The target was a transcriptional regulator of the PadR-like family from Cyanobacteriota, or possibly one domain of it.

Target sequence: MALAHAILSVLINSPCSGYDLAKRFDQSVEGSVGFFWEASFQQIYRELNRLEEKGWLQAEKVLQENRPDKKIYSVTDSGKQQLCDWIVEAETATPLKNDLLVKLYAGYLVKRETIVSKLETHRREHHQRLAVYQEIEKKFFLKPQELPDDWKFKYVTLRCGIQSENAWLAWCDEMITFLSSPADTIDLKY

Starting minibinder sequence: MKISAEELLSKSPKEMMDVIIQLTQENKDSGKSFFDNIEFDEDNEEDQKEEILDILLEYIMEYQ

Predicted complex (target, then binder):
């Protein structure tokens, strides 16, 4: 159950209030299905209390000119150890679910142009994301080997995104070419 | 178009990515970065840039 570990991973380098923490999860949940983490404010505060009771988090009140006082959570040495123990555990494979691939598996049932159009749409979307990731790389990661270790691991995540988008683009290009070959698109209603 | 960093940072990772895609596409022919479209707080610019990066990395972790 990874809500606890998600909370620890955010707080380990960025102590913050329960409100600020809950906004990170709430922002990822708004209007979306299939996000990695969905948690309400109530669930976040319940988990924060549980983690504090376990001694994995500690809380410190910070007086503010605006009321009420701010409660700042940080990860304890015990919580860091728990996060490290979890990190070294083997991952269980998560099945990939991709509606596009299912549609392509049966794609011979519709007009070839419909399938090529879908691939072209997905290719555009991958190009759009790739362009953003490349701007991020240029802005923050010109010499990634010179960065502190926490920033090197940010680079690891970014490179996964870039390599994934390039792989999707290569696949889209190859299959658009393959499916656009002459001769096979007659007599289909769709 | 211009957007304050505070407004951008108030969005979910997906919403933030959608805005940034739009900015990047609008800038395609001008050579400007999407960072040029963001109005940063003078005293917090580097922190706000790092927050934007961190949220976009969360997007990447979710949208493989």

Every structure and outcome described here was computed, and none was measured in an assay.

Trial 1 gave the binder isoleucine in place of Thr24, aspartate in place of Glu50 and phenylalanine in place of Glu58. Predicted affinity was essentially unchanged. In the binder's second helix, Ile24 packed against target Ala131, Val132 and Glu135, which threonine had only grazed, while neighbouring Gln25 lost contact with target Gln128. In the third helix, the shorter Asp50 stayed against target Trp151 but lost the salt bridge to Lys154, and Phe58 exchanged a salt bridge with target Arg24 for packing on Val10 and Phe25. The gains and losses may have cancelled, and the starting design remained the running best.

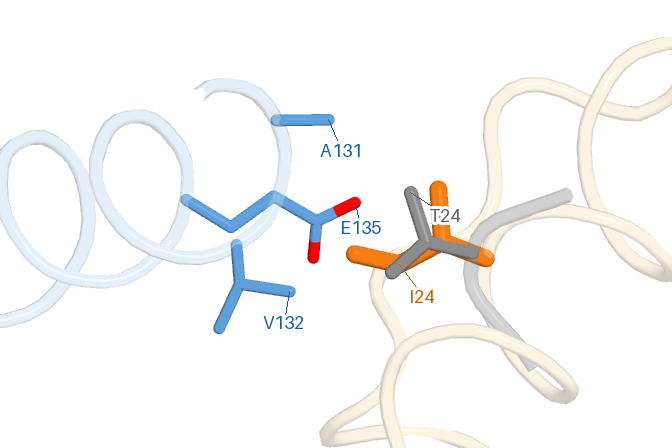
Isoleucine in place of binder Thr24 beside target Ala131, Val132 and Glu135, with the old side chain gray, the new one orange and target residues blue. Here and below, any dashes link polar atoms that lie close in one sampled model; the text counts only contacts that most of the models share.

Trial 2 introduced lysine in place of Gln25 and valine in place of Ile55, and predicted affinity fell sharply. Binder Gln25 had rested on target Gln128, whereas Ile55 had made no consistent contact. The variant could not be placed reliably on the target, so its contacts offered no explanation.

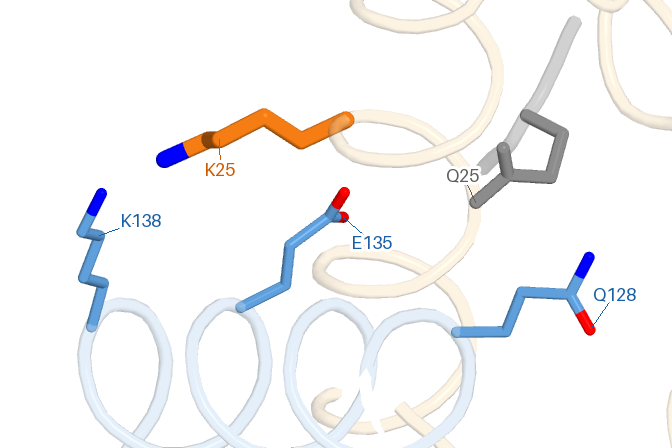
Lysine in place of binder Gln25, overlaid on the earlier pose near target Gln128, Glu135 and Lys138.

Trial 3 combined valine in place of Thr24, methionine in place of Glu58 and isoleucine in place of Met61. This variant outperformed the starting design in silico. Binder Val24 touched the target as lightly as threonine had. Met58 gave up the salt bridge but still lay against target Arg24 and also reached Val10, while Ile61 packed on target Thr157, which methionine had only brushed. Better nonpolar packing along the third helix was a plausible cause, although no change was tested alone. All three were carried forward in the new running best.

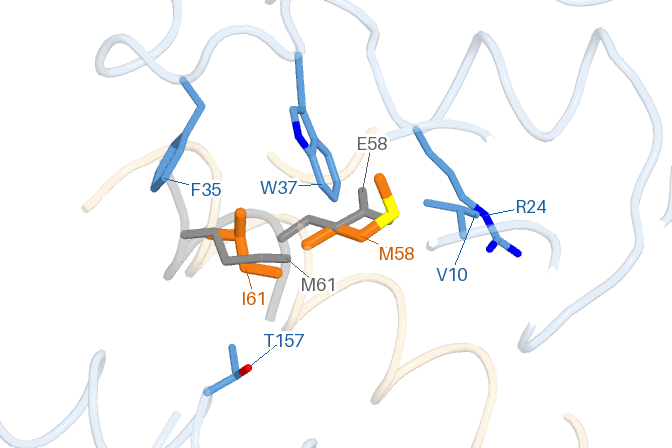
Methionine in place of binder Glu58 and isoleucine in place of Met61, with target Val10, Arg24 and Thr157.

In trial 4, with glutamine in place of Asp18 and methionine in place of Glu62, predicted affinity increased. Binder Gln18 grazed target Val29, where aspartate had had no regular partner. Glu62 had packed on target Phe35, but Met62 only skimmed target Arg24 and Phe25, and binder Met17 lost its contact with target Arg129. These contacts did not account for the gain, though removing two negative charges from an acidic binder may have helped. Both changes joined the running best.

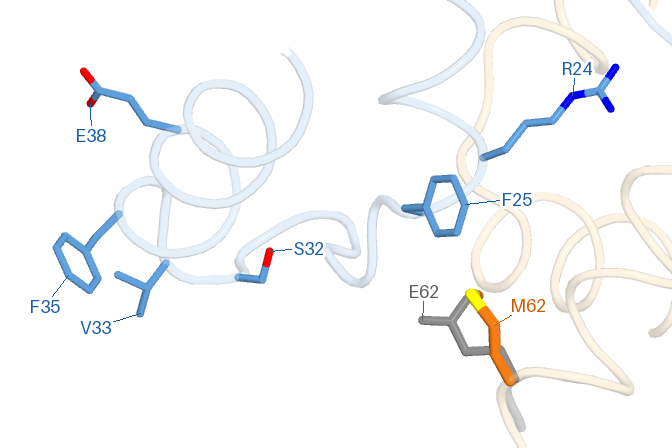
Methionine in place of binder Glu62, near target Arg24, Phe25 and Phe35.

Trial 5 tested phenylalanine in place of both Met17 and Met58, a pair disfavored by the calculation. Binder Phe17 added target Arg129 to its contacts with Val132 and Tyr133, and Phe58 added target Val10 and Phe25 to Arg24. Binder Pro13 and Tyr63 also gained contacts. However, binder Tyr59 lost target Arg129, and Ile60 lost target Thr157 and Leu158. The rigid rings may have displaced the third helix where flexible methionines had let it settle. Since Phe58 had appeared in trial 1 without a net penalty, it was not necessarily harmful by itself.

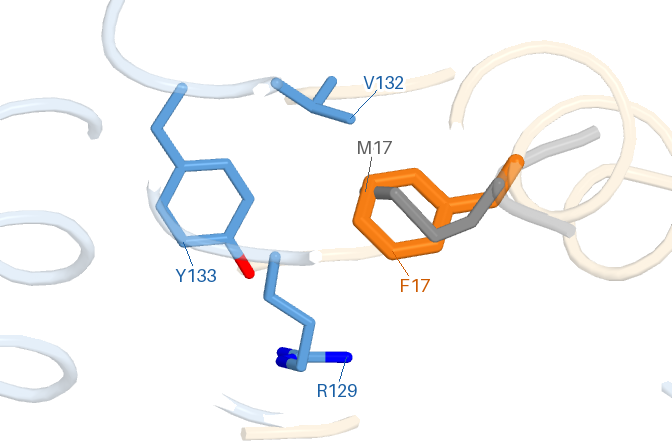
Phenylalanine in place of binder Met17, with target Arg129, Val132 and Tyr133.

Trial 6 brought together phenylalanine in place of Glu15, arginine in place of Gln25 and tyrosine in place of Leu53. Predicted affinity was much lower, and no dependable binding arrangement emerged. In the running best, binder Glu15 had packed on target Val29 and hydrogen-bonded to the Glu30 backbone, Gln25 had only grazed target Gln128, and Leu53 had nestled against target Phe140, Phe141 and Trp151. Tyrosine may have been too bulky or polar for that aromatic cluster, but a positive charge at position 25 had now also accompanied two large losses.

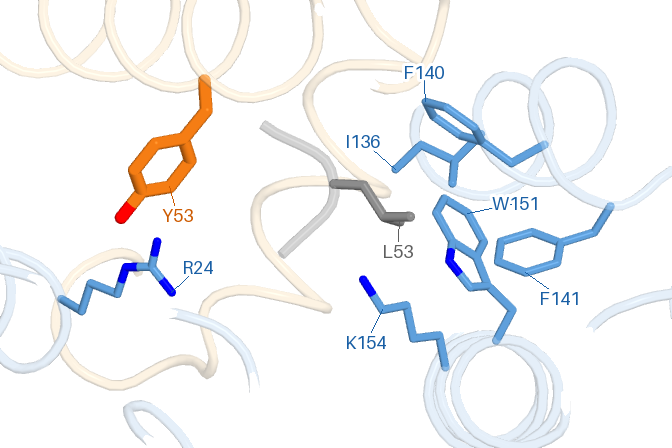
Tyrosine in place of binder Leu53, overlaid on the earlier pose near target Phe140, Phe141 and Trp151.

Trial 7 altered the third helix with valine in place of Glu50, glutamine in place of Leu57 and tyrosine in place of Ile60. The variant underperformed the running best in silico by a wide margin. Binder Val50 kept target Trp151 but could not form the salt bridge to Lys154. Leu57 had packed on target Lys154, Thr157 and Leu158, whereas Gln57 hydrogen-bonded to Thr157 and the Lys154 backbone. Tyr60 retained target Tyr133 and Gly161 and hydrogen-bonded to the latter's backbone, but lost Thr157 and Leu158. Binder Tyr59 also left target Arg129. The new hydrogen bonds apparently could not repay the lost packing, perhaps because polar groups must shed water to enter such a site.

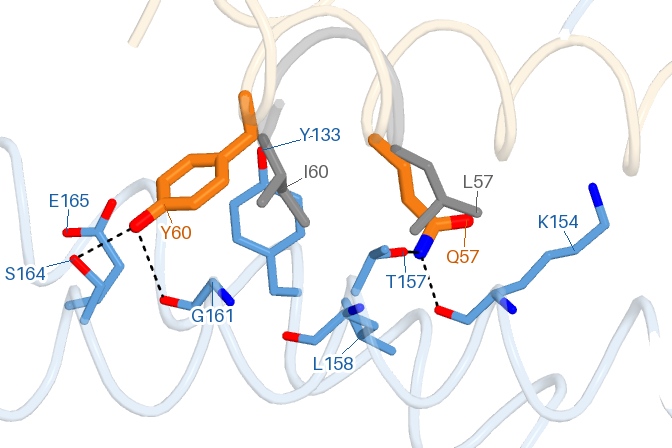
Tyrosine in place of binder Ile60 and glutamine in place of Leu57, with target Tyr133, Lys154, Thr157, Leu158 and Gly161.

With leucine in place of Lys49 and histidine in place of Gln64, trial 8 left predicted affinity about level. Binder Leu49 packed on target Lys139 and Phe140 as lysine had, without setting two positive charges side by side. At the binder's C-terminus, His64 lost the hydrogen bond to target Ser164 and only skimmed it and Cys160, while Met62 gained contact with target Gln27. The effects were either small or offsetting, and neither change was kept.

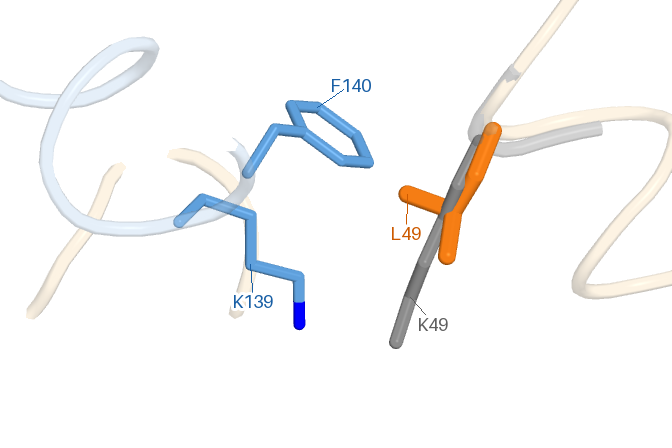
Leucine in place of binder Lys49, beside target Lys139 and Phe140.

Trial 9 used alanine in place of Phe35, serine in place of Glu50 and histidine in place of Leu53, and was strongly disfavored by the calculation. Its position on the target was too uncertain for contacts to be read. Binder Phe35, in a loop, had covered target Lys139 and Phe140, while Glu50 had met Trp151 and Lys154, and Leu53 the aromatic cluster. Shrinking two side chains and making the third more polar probably stripped away much of the packing around target Phe140 and Trp151.

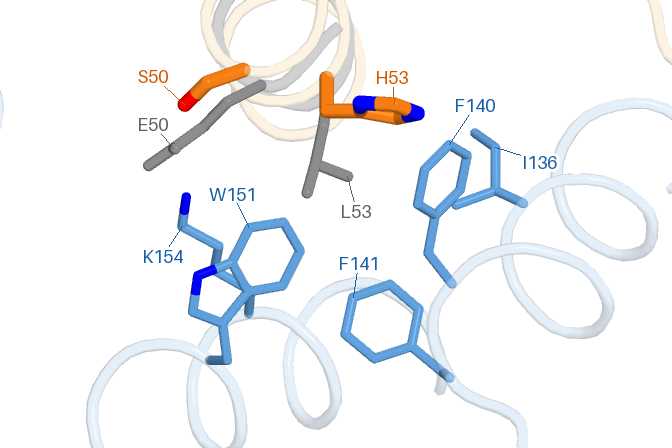
Histidine in place of binder Leu53 and serine in place of Glu50, overlaid on the earlier pose near target Phe140, Phe141, Trp151 and Lys154.

Trial 10 placed leucine in place of Lys49, proline in place of Glu50 and glutamine in place of Leu56. The calculation showed no clear preference between this variant and the running best. Binder Leu49 still met target Lys139 and Phe140, Pro50 still met Trp151, and Gln56 still met Ile136. The salt bridge from position 50 to target Lys154 disappeared, but binder Glu51 formed one with target Arg24, and binder Met17 and Phe35 gained packing on target Arg129 and Ile136, respectively. As in trial 1, the Glu50 salt bridge seemed replaceable, making it a less likely cause of the losses in trials 7 and 9.

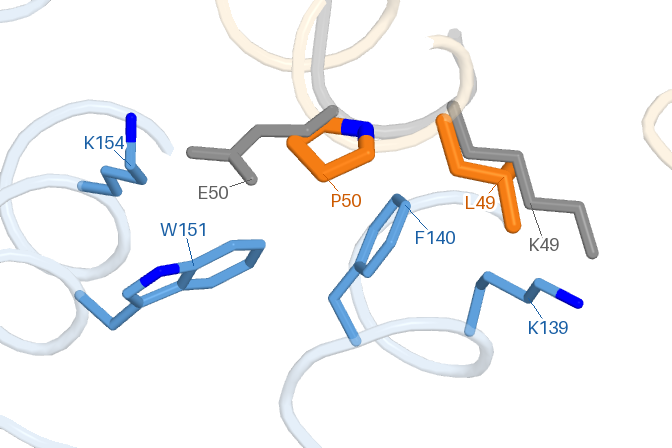
Leucine in place of binder Lys49 and proline in place of Glu50, with target Lys139, Phe140, Trp151 and Lys154.

For trial 11, the changes were glutamate in place of Gln25, alanine in place of Phe34 and glutamine in place of Glu50. Predicted affinity decreased. Binder Glu25 lost the faint contact with target Gln128, and Gln50 kept target Trp151 without the salt bridge. In the loop, Ala34 preserved the backbone hydrogen bond to target Glu135 but lost the ring's packing on Glu135 and Ile136. Binder Met17, Ile21 and Val24 gained contacts, while Ile60 lost target Gly161. The missing ring was a plausible cause, though the charge at position 25 could also have mattered.

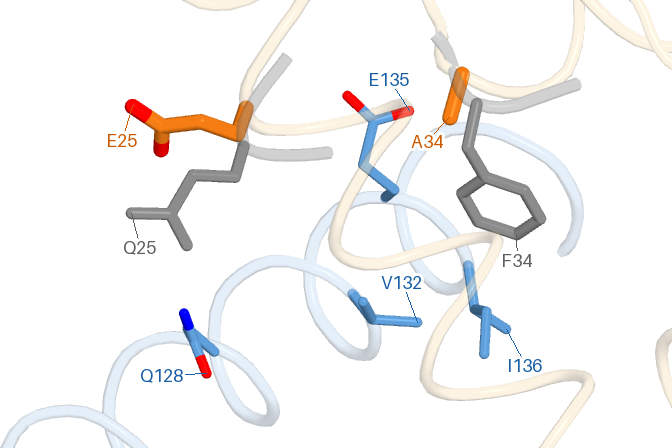
Alanine in place of binder Phe34 and glutamate in place of Gln25, with target Gln128, Glu135 and Ile136.

Trial 12, with glutamine in place of Pro13, glutamate in place of Ile55 and phenylalanine in place of Leu56, underperformed in silico. Binder positions 13 and 55, both now resting on target Arg24 in the running best, kept that contact, and Glu55 added a salt bridge. Phe56 reached target Val132 as well as Ile136. These added contacts left the decline unexplained. Losing proline at the start of the second helix, or crowding by the ring, might have disturbed the binder's shape.

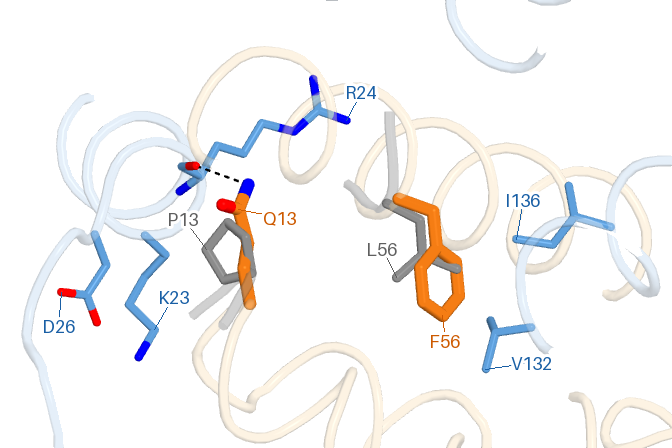
Glutamine in place of binder Pro13 and phenylalanine in place of Leu56, with target Arg24, Val132 and Ile136.

Trial 13 paired leucine in place of Glu15 with valine in place of Ile60, and predicted affinity held roughly steady. Binder Leu15 lost both the packing on target Val29 and the hydrogen bond to the Glu30 backbone. The smaller Val60 kept target Tyr133 and Thr157 but no longer reached Leu158 or Gly161. The contacts of Glu15 therefore seemed dispensable, and position 60 appeared to tolerate a smaller branched side chain. The running best stood.

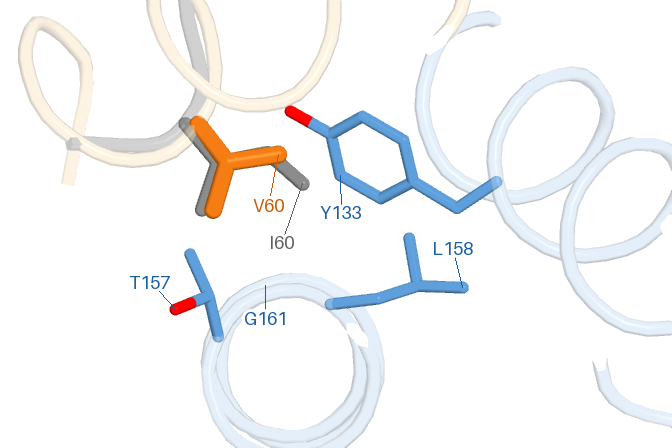
Valine in place of binder Ile60, with target Tyr133, Thr157, Leu158 and Gly161.

In trial 14, arginine in place of Ile21 and glutamate in place of Lys49 performed on a par with the running best in silico. Binder Arg21 still packed on target Gln128 and added a hydrogen bond to it, but brought a positive charge near target Arg129. Glu49 turned the repulsion with target Lys139 into a salt bridge and stayed on Phe140, and binder Met62 gained target Gln27. One charge conflict may simply have replaced another, and neither change was retained.

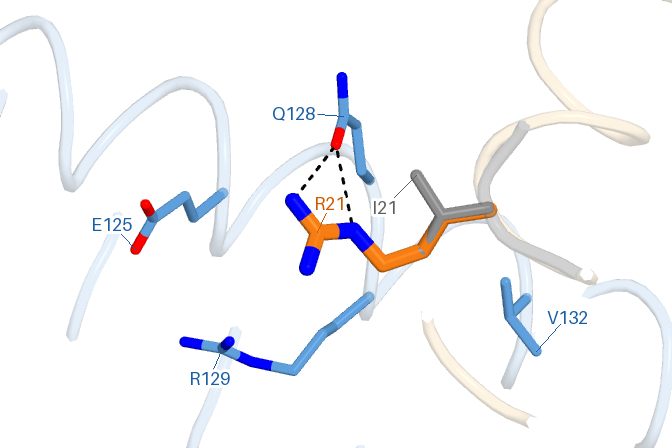
Arginine in place of binder Ile21, near target Gln128 and Arg129.

Trial 15 comprised serine in place of Gln18, leucine in place of Phe34 and tyrosine in place of Leu56. Predicted affinity dropped steeply, and the complex could not be modelled with confidence. Binder Gln18 had only brushed target Val29, but Phe34 and Leu56 had both packed on target Ile136. Losing one ring and introducing another may have spoiled the fit around that residue, consistent with trials 11 and 12, although neither position was isolated.

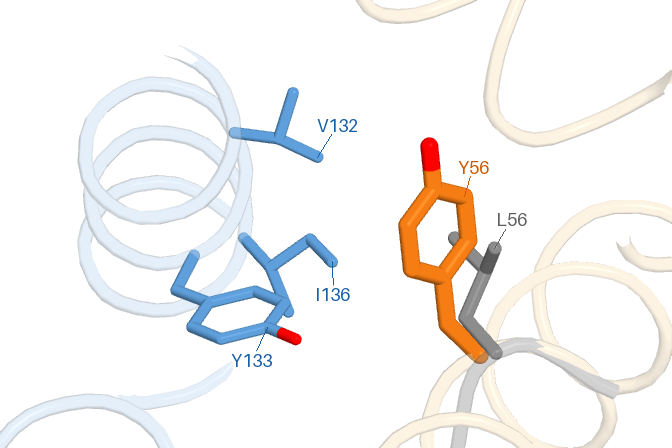
Tyrosine in place of binder Leu56, near target Val132, Tyr133 and Ile136.

Trial 16 carried leucine in place of Pro13, aspartate in place of Glu15 and isoleucine in place of Ser33. The calculation disfavored it heavily and found no trustworthy placement. Binder Pro13 had rested on target Arg24, and Ser33 had made a hydrogen bond to target Glu135 that an isoleucine side chain cannot supply. Since position 15 had tolerated losing its contacts with target Val29 and Glu30, the proline and serine were the likelier suspects.

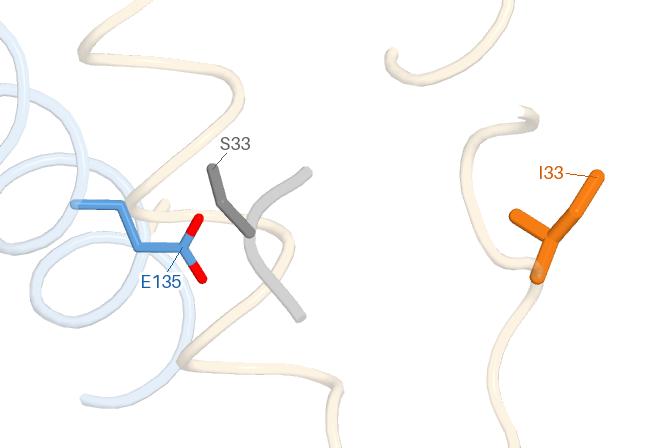
Isoleucine in place of binder Ser33, overlaid on the earlier pose beside target Glu135.

Trial 17 tried valine in place of Ile21 and leucine in place of Ile55, with no appreciable shift in predicted affinity. Binder Val21 still packed on target Gln128, and Leu55 on target Arg24. These conservative changes apparently preserved the fit and were not adopted.

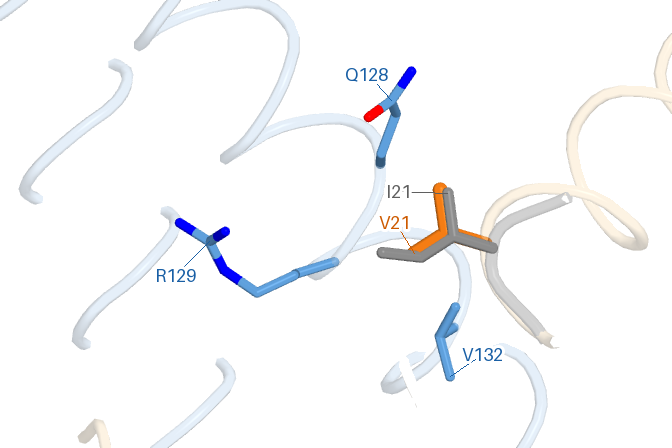
Valine in place of binder Ile21, with target Gln128, Arg129 and Val132.

The best design overall was that of trial 4, which carried Gln18, Val24, Met58, Ile61 and Met62. Its interface was modelled with confidence, and its predicted affinity was far higher than that of the starting design.

Final sequence: MKISAEELLSKSPKEMMQVIIQLVQENKDSGKSFFDNIEFDEDNEEDQKEEILDILLMYIIMYQ

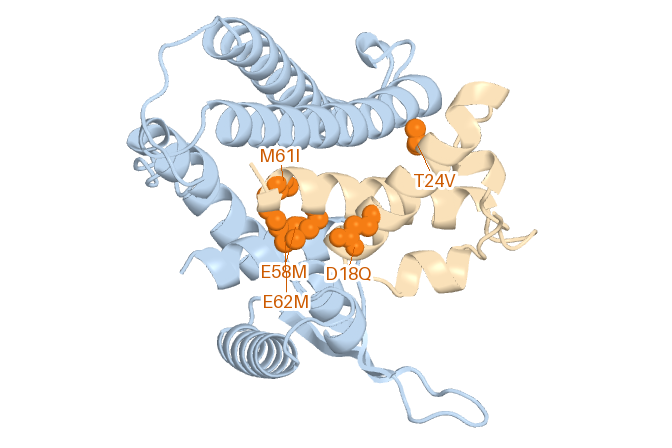
The final complex, with the target pale blue, the binder pale orange and side chains that differ from the start as orange spheres.

The predictions favored a largely aliphatic third helix, with Leu53 against target Phe140, Phe141 and Trp151, Leu57 against Lys154, Thr157 and Leu158, and isoleucine or valine at position 60 against Tyr133 and Thr157. They also favored designs with Met58 on target Arg24, Ile61 on target Thr157, and uncharged residues at positions 18 and 62. In the loop, they favored a hydrogen-bonding Ser33 at target Glu135, with Phe34 and Phe35 covering Glu135, Ile136, Lys139 and Phe140. Binder Met17 on target Val132 and Tyr133, and the salt bridge from binder Asp54 to target Lys154, persisted from the start, while positions 15, 21, 49 and 50 tolerated quite different side chains.

The calculation disfavored variants with aromatic rings at binder positions 17, 53, 56 or 60, a polar residue at 57, a charge at 25, smaller side chains at 34 or 35, or a replacement for Pro13 or Ser33. Because changes always came in groups, each of these attributions remained an inference. Overall, the predictions favored preserving close nonpolar packing over trading it for extra bulk or hydrogen bonds.